Designing an antibody against a Streptomyces ricin B lectin domain

The target is a ricin B lectin domain-containing protein from Streptomyces, possibly just one domain of it: MAPIIPDGDYWIRNAAFEDLYVDLSGNSTAPNTPICGWELHKGANQKWHVTTTNGVNQYVIKSAAGDAFISQSDIRIYPPQIAGQPVPLQWSIEPVGENLFRIAFVYANGVITLPSNRKGTQLNLEEWIGERNQKWLFESA

The starting antibody Fv, with its heavy (H:) and light (L:) chains each numbered sequentially: VH: QVQLQESGAELVRPGASVKLSCKASGYTSTKSLSNWVKQRPGQGLEWIGNIDTAIGKINYNQKFKDKATLTVDKSSNTAYIQLSSPTSEDSAVYYCTRLTKTSEYWGQGTTLTVSA VL: DIQLTQSPALMSASPGEKVTMTCSASSSVKYVYWYQQKPRSSPKPWIYLTSNLASGVPARFSGSGSGTSYSLTISSMEAEDAATYYCQQANTTSGTFGGGTKLELK

Predicted complex (target, then binder):
């Protein structure tokens, strides 16, 4: 069965805040580096290696900047925050409209969400409610 | 203002399962990280685990993984801890906490006594 | 697991004295949290994310540190500050408390 998102490199754009892309803050691969919404500049910290895993429709998402995977921050802040981590985390990438996808936890009801249109806002994990800020476009890089 | 109301003191026999509750009231979001903390008489604090009330993700302190089960009831905004096979070592005050976007709240504590 | 060691376990201070207590981690941590507990009361959040005062905490309190070494400081002791203070290392998936520092009024 062909994957819904082919393995490759992507700019990942928010469907609600259409100028904002998933960005590894400051091009840093240090653990717990914030992953934020930022204007597209096509740097390595905005290019994401999206790769299928052995799970059905499951992926790991690695920064082109180095050994930082899209994952959960360890820092105790609510809602849970999205950060770069050295250990991969598997995500379920699921279609939710025409060229629109959600990026969901495998074992819980959390989806990657951009909570504000302010540049530099850290992505978080929130319950799926179907809002456009929880929907993403994967544009071939 | 958020308030956490914990269930009343419990006296149980060894081995009899017990379930403690923690109801959140006030202007509360149901969206929070719900924690449980144990304190034995004259002792310090031990973190038991947490549950995200919105997405359902659960984390346990490894020490309590076979002792405690955390659940939430979203409709009543109530968190629960169930203690399996209680022994005298489980006699303690159990606190519930909630971490919201803006604040951390603590309940008044529930005293559990496990008879010898 | 990370161990937190609080020092001293017991201390006294007179009104007006500067008080400093420490929280040492067995390995590097990102942030430390502090709680104040008085007898027969639940712990109260006091300092979060190492240095931010919780709501209602007097400005005479401060928190600092990084890596493995953290501290809570009271610039000028007041009678109401007598309590046990706990530090905590907490991640979204774990939490460890120190053994506490009991602060008594001299």
């Amino acid at each position: 069965m062909a994957p819904i998102i082919p393995d490759g490199d992507y700019w990942i754009r928010n469907a609600a805040f259409e100028d904002l892309y998933v960005d590894l803050s400051g091009n840093s691969t240090a653990p717990n580096t914030p992953i934020c919404g930022w204007e597209l500049h096509k740097g390595a910290n905005q290019k994401w290696h999206v790769t299928t895993t052995n799970g059905v429709n499951q992926y790991v998402i690695k920064s082109a900047a180095g050994d930082a995977f899209i994952s959960q921050s360890d820092i105790r802040i609510y809602p849970p925050q999205i950060a770069g981590q050295p250990v991969p985390l598997q995500w379920s990438i699921e279609p939710v409209g025409e060229n629109l996808f959600r990026i969901a936890f495998v074992y819980a009801n959390g989806v990657i969400t951009l909570p504000s249109n302010r540049k530099g806002t850290q992505l978080n994990l929130e319950e799926w409610i179907g809002e456009r800020n929880q929907k993403w476009l994967f544009e071939s890089a | 203002q958020v308030q956490l109301q914990e269930s009343g003191a419990e006296l149980v026999r060894p081995g009899a399962s017990v379930k403690l509750s923690c109801k959140a009231s006030g202007y509360t979001s149901t969206k929070s990280l719900s924690n449980w903390v144990k304190q034995r008489p004259g002792q310090g604090l031990e973190w038991i685990g947490n549950i995200d009330t919105a997405i359902g993700k659960i984390n346990y302190n490894q020490k309590f993984k076979d002792k405690a089960t955390l659940t939430v009831d979203k409709s009543s905004n109530t968190a629960y801890i169930q203690l399996s096979s209680p022994t005298s070592e489980d006699s303690a005050v159990y606190y519930c906490t909630r971490l919201t976007k803006t604040s951390e709240y603590w309940g008044q504590g529930t005293t559990l006594t496990v008879s010898a | 697991d990370i161990q937190l060691t609080q020092s001293p376990a017991l201390m006294s201070a007179s009104p007006g004295e500067k008080v400093t207590m420490t929280c040492s981690a067995s390995s590097s941590v990102k942030y430390v949290y502090w709680y104040q507990q008085k007898p027969r009361s639940s712990p109260k959040p006091w300092i979060y994310l190492t240095s931010n005062l919780a709501s209602g905490v007097p400005a005479r309190f401060s928190g600092s540190g990084s890596g493995t070494s953290y501290s809570l400081t009271i610039s000028s002791m007041e009678a109401e500050d007598a309590a046990t203070y706990y530090c905590q290392q907490a991640n979204t998936t774990s939490g460890t408390f120190g053994g506490g520092t009991k602060l008594e009024l001299k």

Every structure and outcome here was computed by a prediction model, and none was measured in an assay.

The first candidate carried L:T92V in CDR-L3, and its predicted affinity was about the same as the starting design's. Threonine had made a hydrogen bond to the backbone of target S73 and a backbone-to-backbone bond with target D74. Valine, similar in shape but without a hydroxyl, lost the first, kept the second and packed against D74. The new packing may have offset the lost bond, and the starting design remained the current lead.

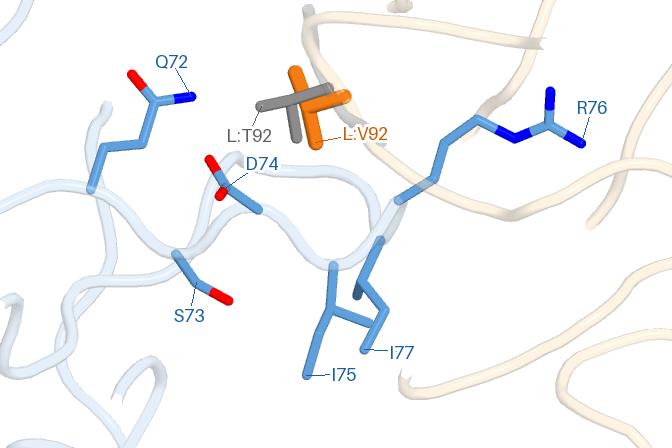
L:T92V beside target residues Q72 to I77, with the old side chain in gray, the new one in orange and the target's residues in blue. Here and below, any dashes link polar atoms that lie close in one sampled model; the text goes by what most predictions agree on, which may be fewer bonds.

H:K101G, in CDR-H3, was predicted to be harmless, though no help. The lysine had only grazed target Y78 and P79. Glycine formed a backbone-to-backbone hydrogen bond with Y78, while H:S32 lost its bond to that residue. This looked like an even trade, and the swap was not kept.

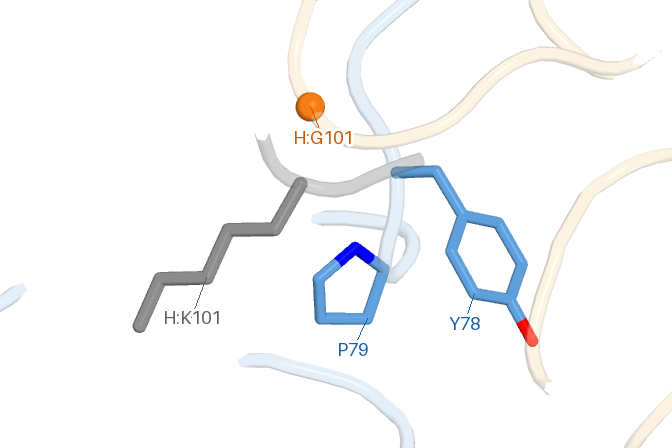
H:K101G with target Y78 and P79.

The calculation disfavored H:A54H in CDR-H2. Alanine had made only faint contact with target Y78 and E127, whereas histidine packed on E127 and hydrogen bonded to it. Those added contacts do not explain the decline, but they show that a new bond need not improve a design.

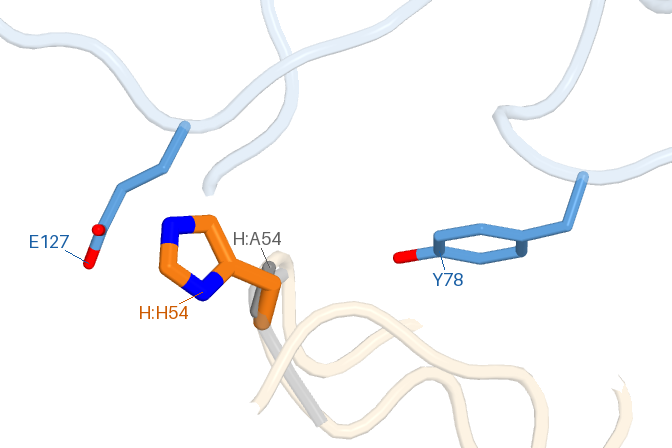
H:A54H with target Y78 and E127.

With H:L33M in CDR-H1, predicted affinity held steady. Leucine and methionine both packed on target Y78, so one medium-sized hydrophobic side chain apparently stood in for the other. The current lead kept its leucine.

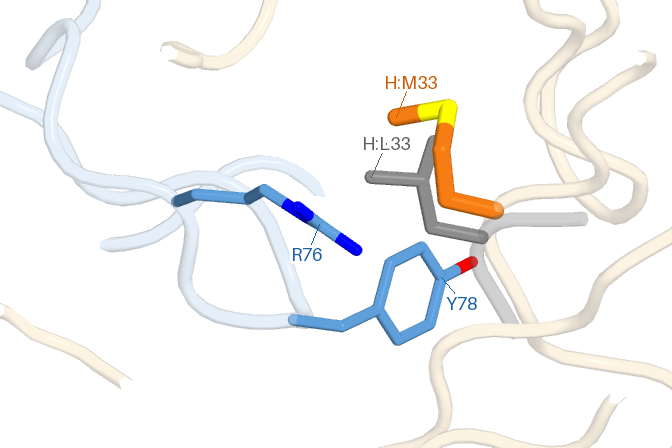
H:L33M with target R76 and Y78.

The candidate with H:L99H in CDR-H3 was expected to be a much weaker binder. Leucine had rested against both R76 and Y78 of the target, and histidine retained only the R76 contact. A flat, polar ring was probably a poor substitute for a branched hydrocarbon against the tyrosine.

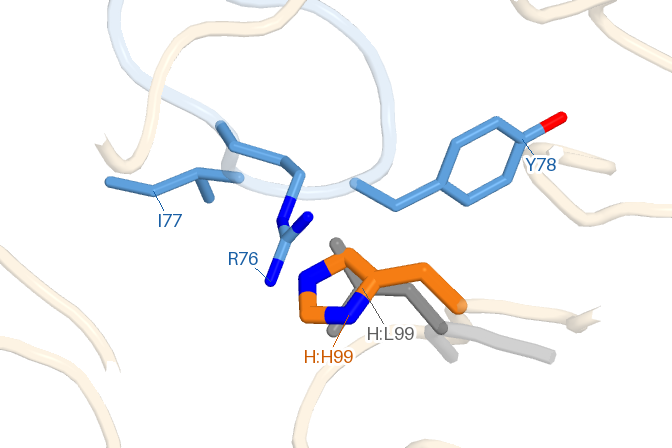
H:L99H with target R76, I77 and Y78.

For H:K101W in CDR-H3, predicted affinity fell sharply. Tryptophan packed on target I77, in place of lysine's light touch on Y78 and P79. That alone does not account for such a drop. Since glycine had been tolerated here, the likelier problem was fitting a large, rigid ring, rather than losing the charge.

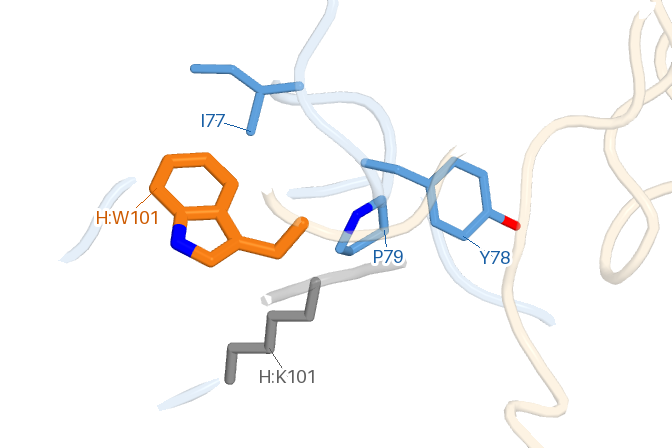
H:K101W with target I77, Y78 and P79.

L:Y31R, in CDR-L1, made no real difference to the calculation and was set aside. Arginine lay against target I75 as tyrosine had. Its long carbon stem can supply nonpolar contact, which suggests that an aromatic ring was not essential here.

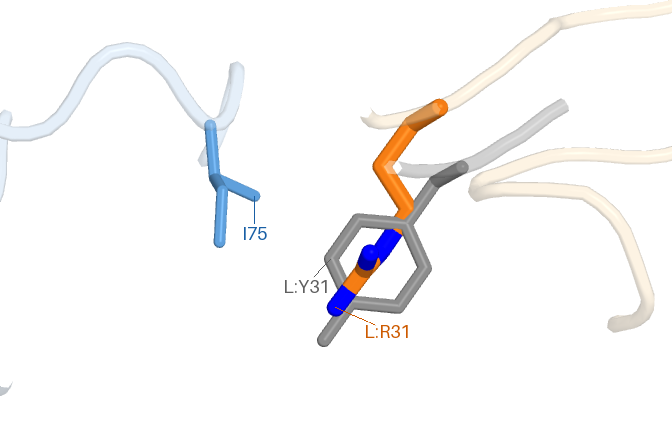
L:Y31R with target I75.

Also in CDR-L1, L:Y33F was predicted to be neutral. Removing the hydroxyl cost a hydrogen bond to the backbone of target R76, but the ring still packed on that arginine. Nearby, L:A90 exchanged its packing on R76 for a backbone bond, L:T92 came against R76, and L:K30 reached target I75. The hydroxyl seemed dispensable, perhaps because these neighbors compensated. The current lead was unchanged.

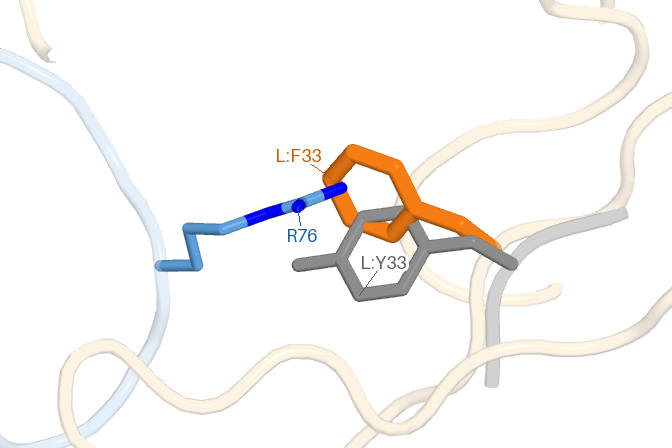
L:Y33F with target R76.

Predicted affinity was higher with L:N91T in CDR-L3. Both asparagine and threonine packed on target D74, so the contacts offer no clear reason. Threonine branches close to the backbone and may have steadied the loop in a useful shape. This candidate became the current lead, and the following swaps were made on top of it.

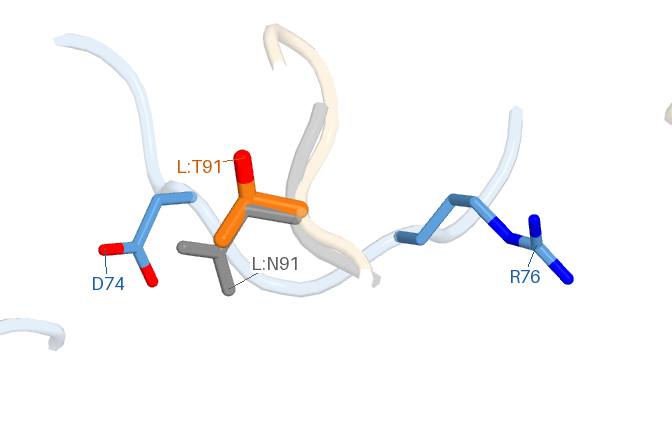
L:N91T with target D74 and R76.

H:S32V, in CDR-H1, was predicted to be harmful. The serine had been linked to target Y78 by a backbone hydrogen bond, while valine hardly met Y78 at all. Valine has the same backbone groups, so its extra bulk may have made the loop sit less well against the target.

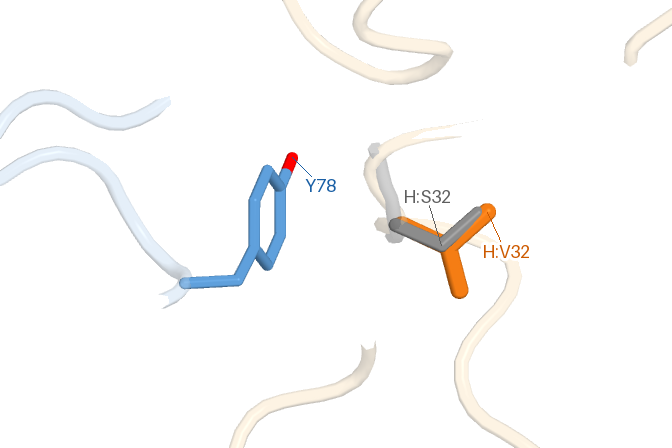
H:S32V with target Y78.

The calculation strongly disfavored H:L99G in CDR-H3. In the current lead, this leucine packed on target R76, I77 and Y78. Glycine left only a trace of contact with Y78, and H:S32 lost its bond to that residue too. Together with the histidine result, this pointed to a need for a hydrophobic side chain that reaches the tyrosine.

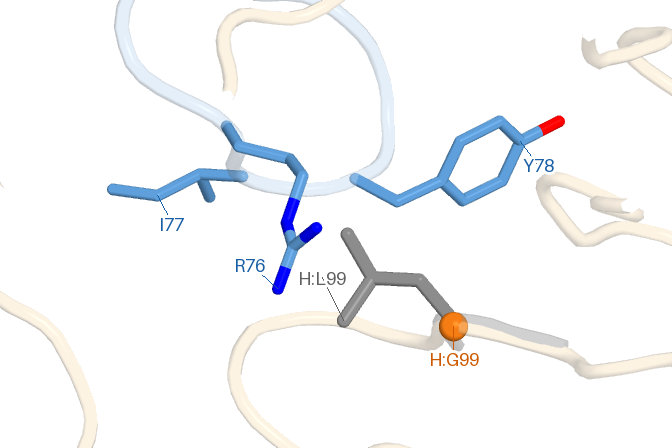
H:L99G with target R76, I77 and Y78.

H:I55P in CDR-H2 gave a candidate expected to bind far more weakly. Isoleucine had packed on target N109, G110, E126 and E127 and made a backbone-to-backbone hydrogen bond with N109. Proline, which has no backbone NH to donate, lost that bond and packed only on target A108 and N109. The salt bridge from framework H:K74 to E127 also vanished, as did the bonds from L:T92 to target Q72 and S73, although H:K101 gained a backbone bond with target Y78. Such distant changes suggested that the whole antibody had shifted.

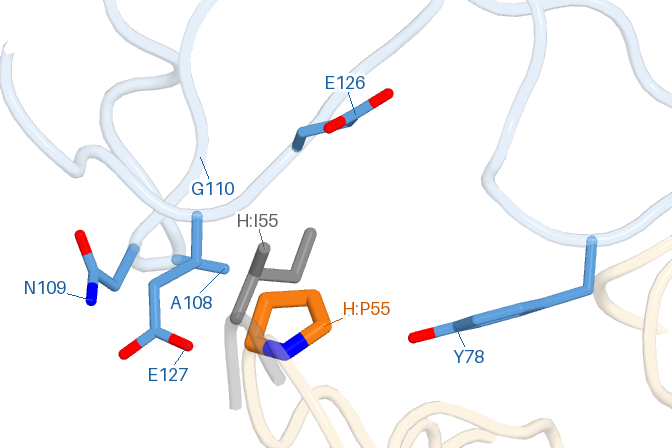
H:I55P with target Y78, A108, N109, G110, E126 and E127.

With H:S32M in CDR-H1, predicted affinity was lower. Like valine, methionine lost serine's backbone bond and only skimmed target Y78. H:K101 picked up a backbone bond to Y78, yet the candidate still fell short. Both larger, hydrophobic replacements had now done worse than serine.

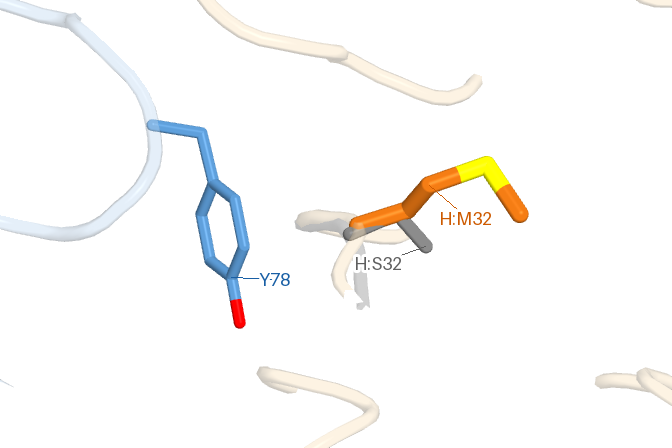
H:S32M with target Y78.

L:Y33R, in CDR-L1, was predicted to be very harmful. Where the tyrosine ring had packed on target R76, the new arginine put a second positive charge close to it. L:T92 lost its bond to target Q72, and there was new packing from H:L33 on R76 and from L:T92 on target D74. Since phenylalanine had been tolerated, charge repulsion and loss of the ring were the likely causes.

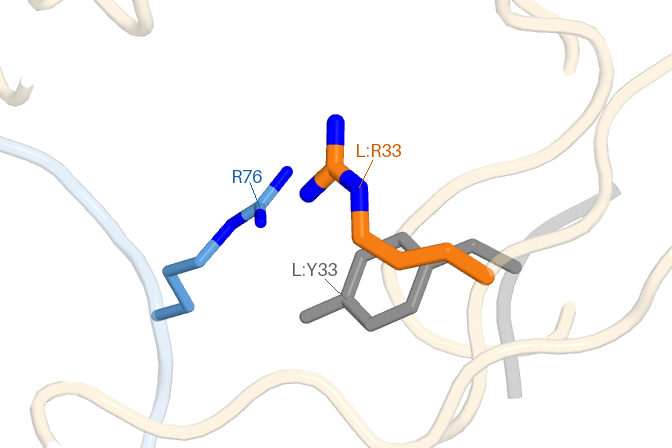
L:Y33R with target R76.

The candidate with H:S32G in CDR-H1 was expected to bind about as well as the current lead, which stayed in place. Glycine also lacked serine's backbone bond and barely reached target Y78, while L:T92 gained packing on target D74. All three replacements had lost the bond, but only the larger two were disfavored. Small size therefore seemed to matter more here than the bond itself.

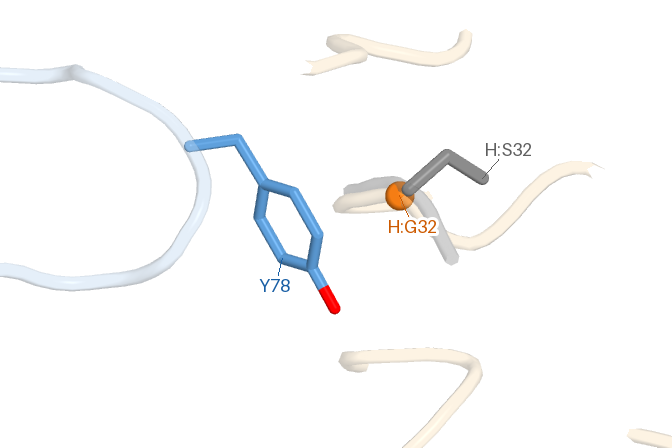
H:S32G with target Y78.

H:T100F, in CDR-H3, left predicted affinity essentially unchanged and was not adopted. Threonine had brushed target Y78, and phenylalanine found no lasting contact. Elsewhere, H:K31 gained a salt bridge to target E127 and H:K101 a backbone bond with Y78, while H:S32 lost its bond to Y78 and H:I55 its packing on target E126. The ring added no interface of its own, and the other changes may have canceled out.

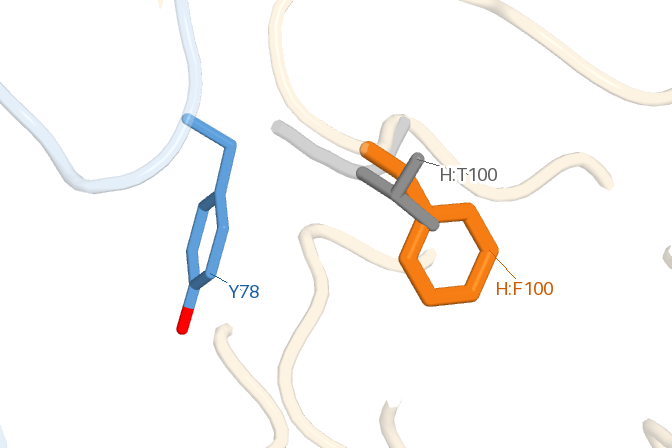
H:T100F with target Y78.

The calculation favored L:T92Y in CDR-L3. In the current lead, threonine hydrogen bonded to target Q72 and the backbone of S73. Tyrosine gave up both bonds but kept the backbone-to-backbone bond with D74. It also packed on target I75, R76 and P80 and hydrogen bonded to the backbone of I77. Around R76, H:L33 gained packing, L:Y33 lost its packing and L:Q88 lost a hydrogen bond. Valine had changed little here in the starting design, so the gain probably came from tyrosine's reach, with a ring to cover the loop and a hydroxyl to meet its backbone. The swap was kept.

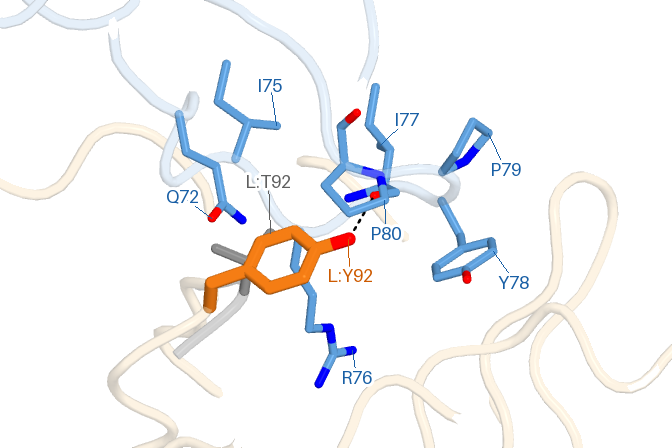
L:T92Y with target Q72 and residues I75 to P80.

That candidate was the best overall, carrying L:N91T and L:T92Y with an unchanged heavy chain. It was expected to be a stronger binder than the starting design, and its interface was predicted with confidence.

Its sequence: VH: QVQLQESGAELVRPGASVKLSCKASGYTSTKSLSNWVKQRPGQGLEWIGNIDTAIGKINYNQKFKDKATLTVDKSSNTAYIQLSSPTSEDSAVYYCTRLTKTSEYWGQGTTLTVSA VL: DIQLTQSPALMSASPGEKVTMTCSASSSVKYVYWYQQKPRSSPKPWIYLTSNLASGVPARFSGSGSGTSYSLTISSMEAEDAATYYCQQATYTSGTFGGGTKLELK

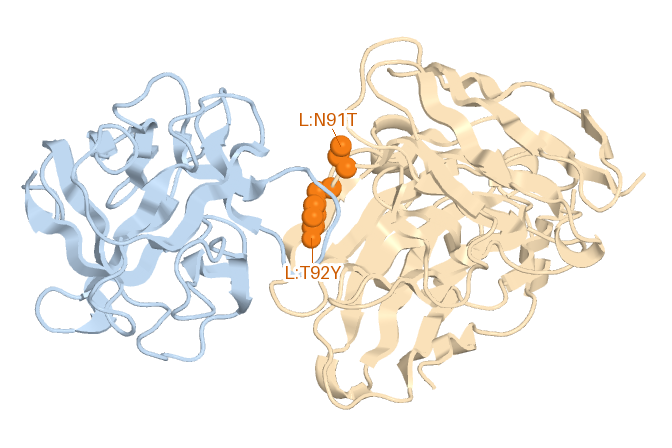
The final complex, with the target in pale blue, the antibody in pale orange and the side chains of L:N91T and L:T92Y as orange spheres.

The predictions favor a binder that encloses the target loop from D74 to P80, especially R76 and Y78. A hydrophobic leucine at H:99 spanned both residues, and leucine or methionine served at H:33. Target R76 was met by a salt bridge from H:E104, a hydrogen bond from L:Y35 and an uncharged aromatic residue at L:33, while H:D52 bonded to Y78 and H:K31 packed on it. Of these, H:E104, L:Y35, H:D52 and H:K31 were never swapped, so their importance rests on contacts alone. In CDR-L3, the calculation preferred threonine at L:91 and a far-reaching tyrosine at L:92.

At a second patch, around target F105, N109 and E127, the predictions favor keeping H:I55 for its packing and backbone bond, with H:K74 nearby to pair with E127. They also favor a small residue at H:32, either serine or glycine. They argue against a positive charge at L:33, histidine or glycine at H:99, proline at H:55, histidine at H:54 and tryptophan at H:101. Among the swaps tried, extra bulk was predicted to help only at L:92, where it lay along several residues of the target loop.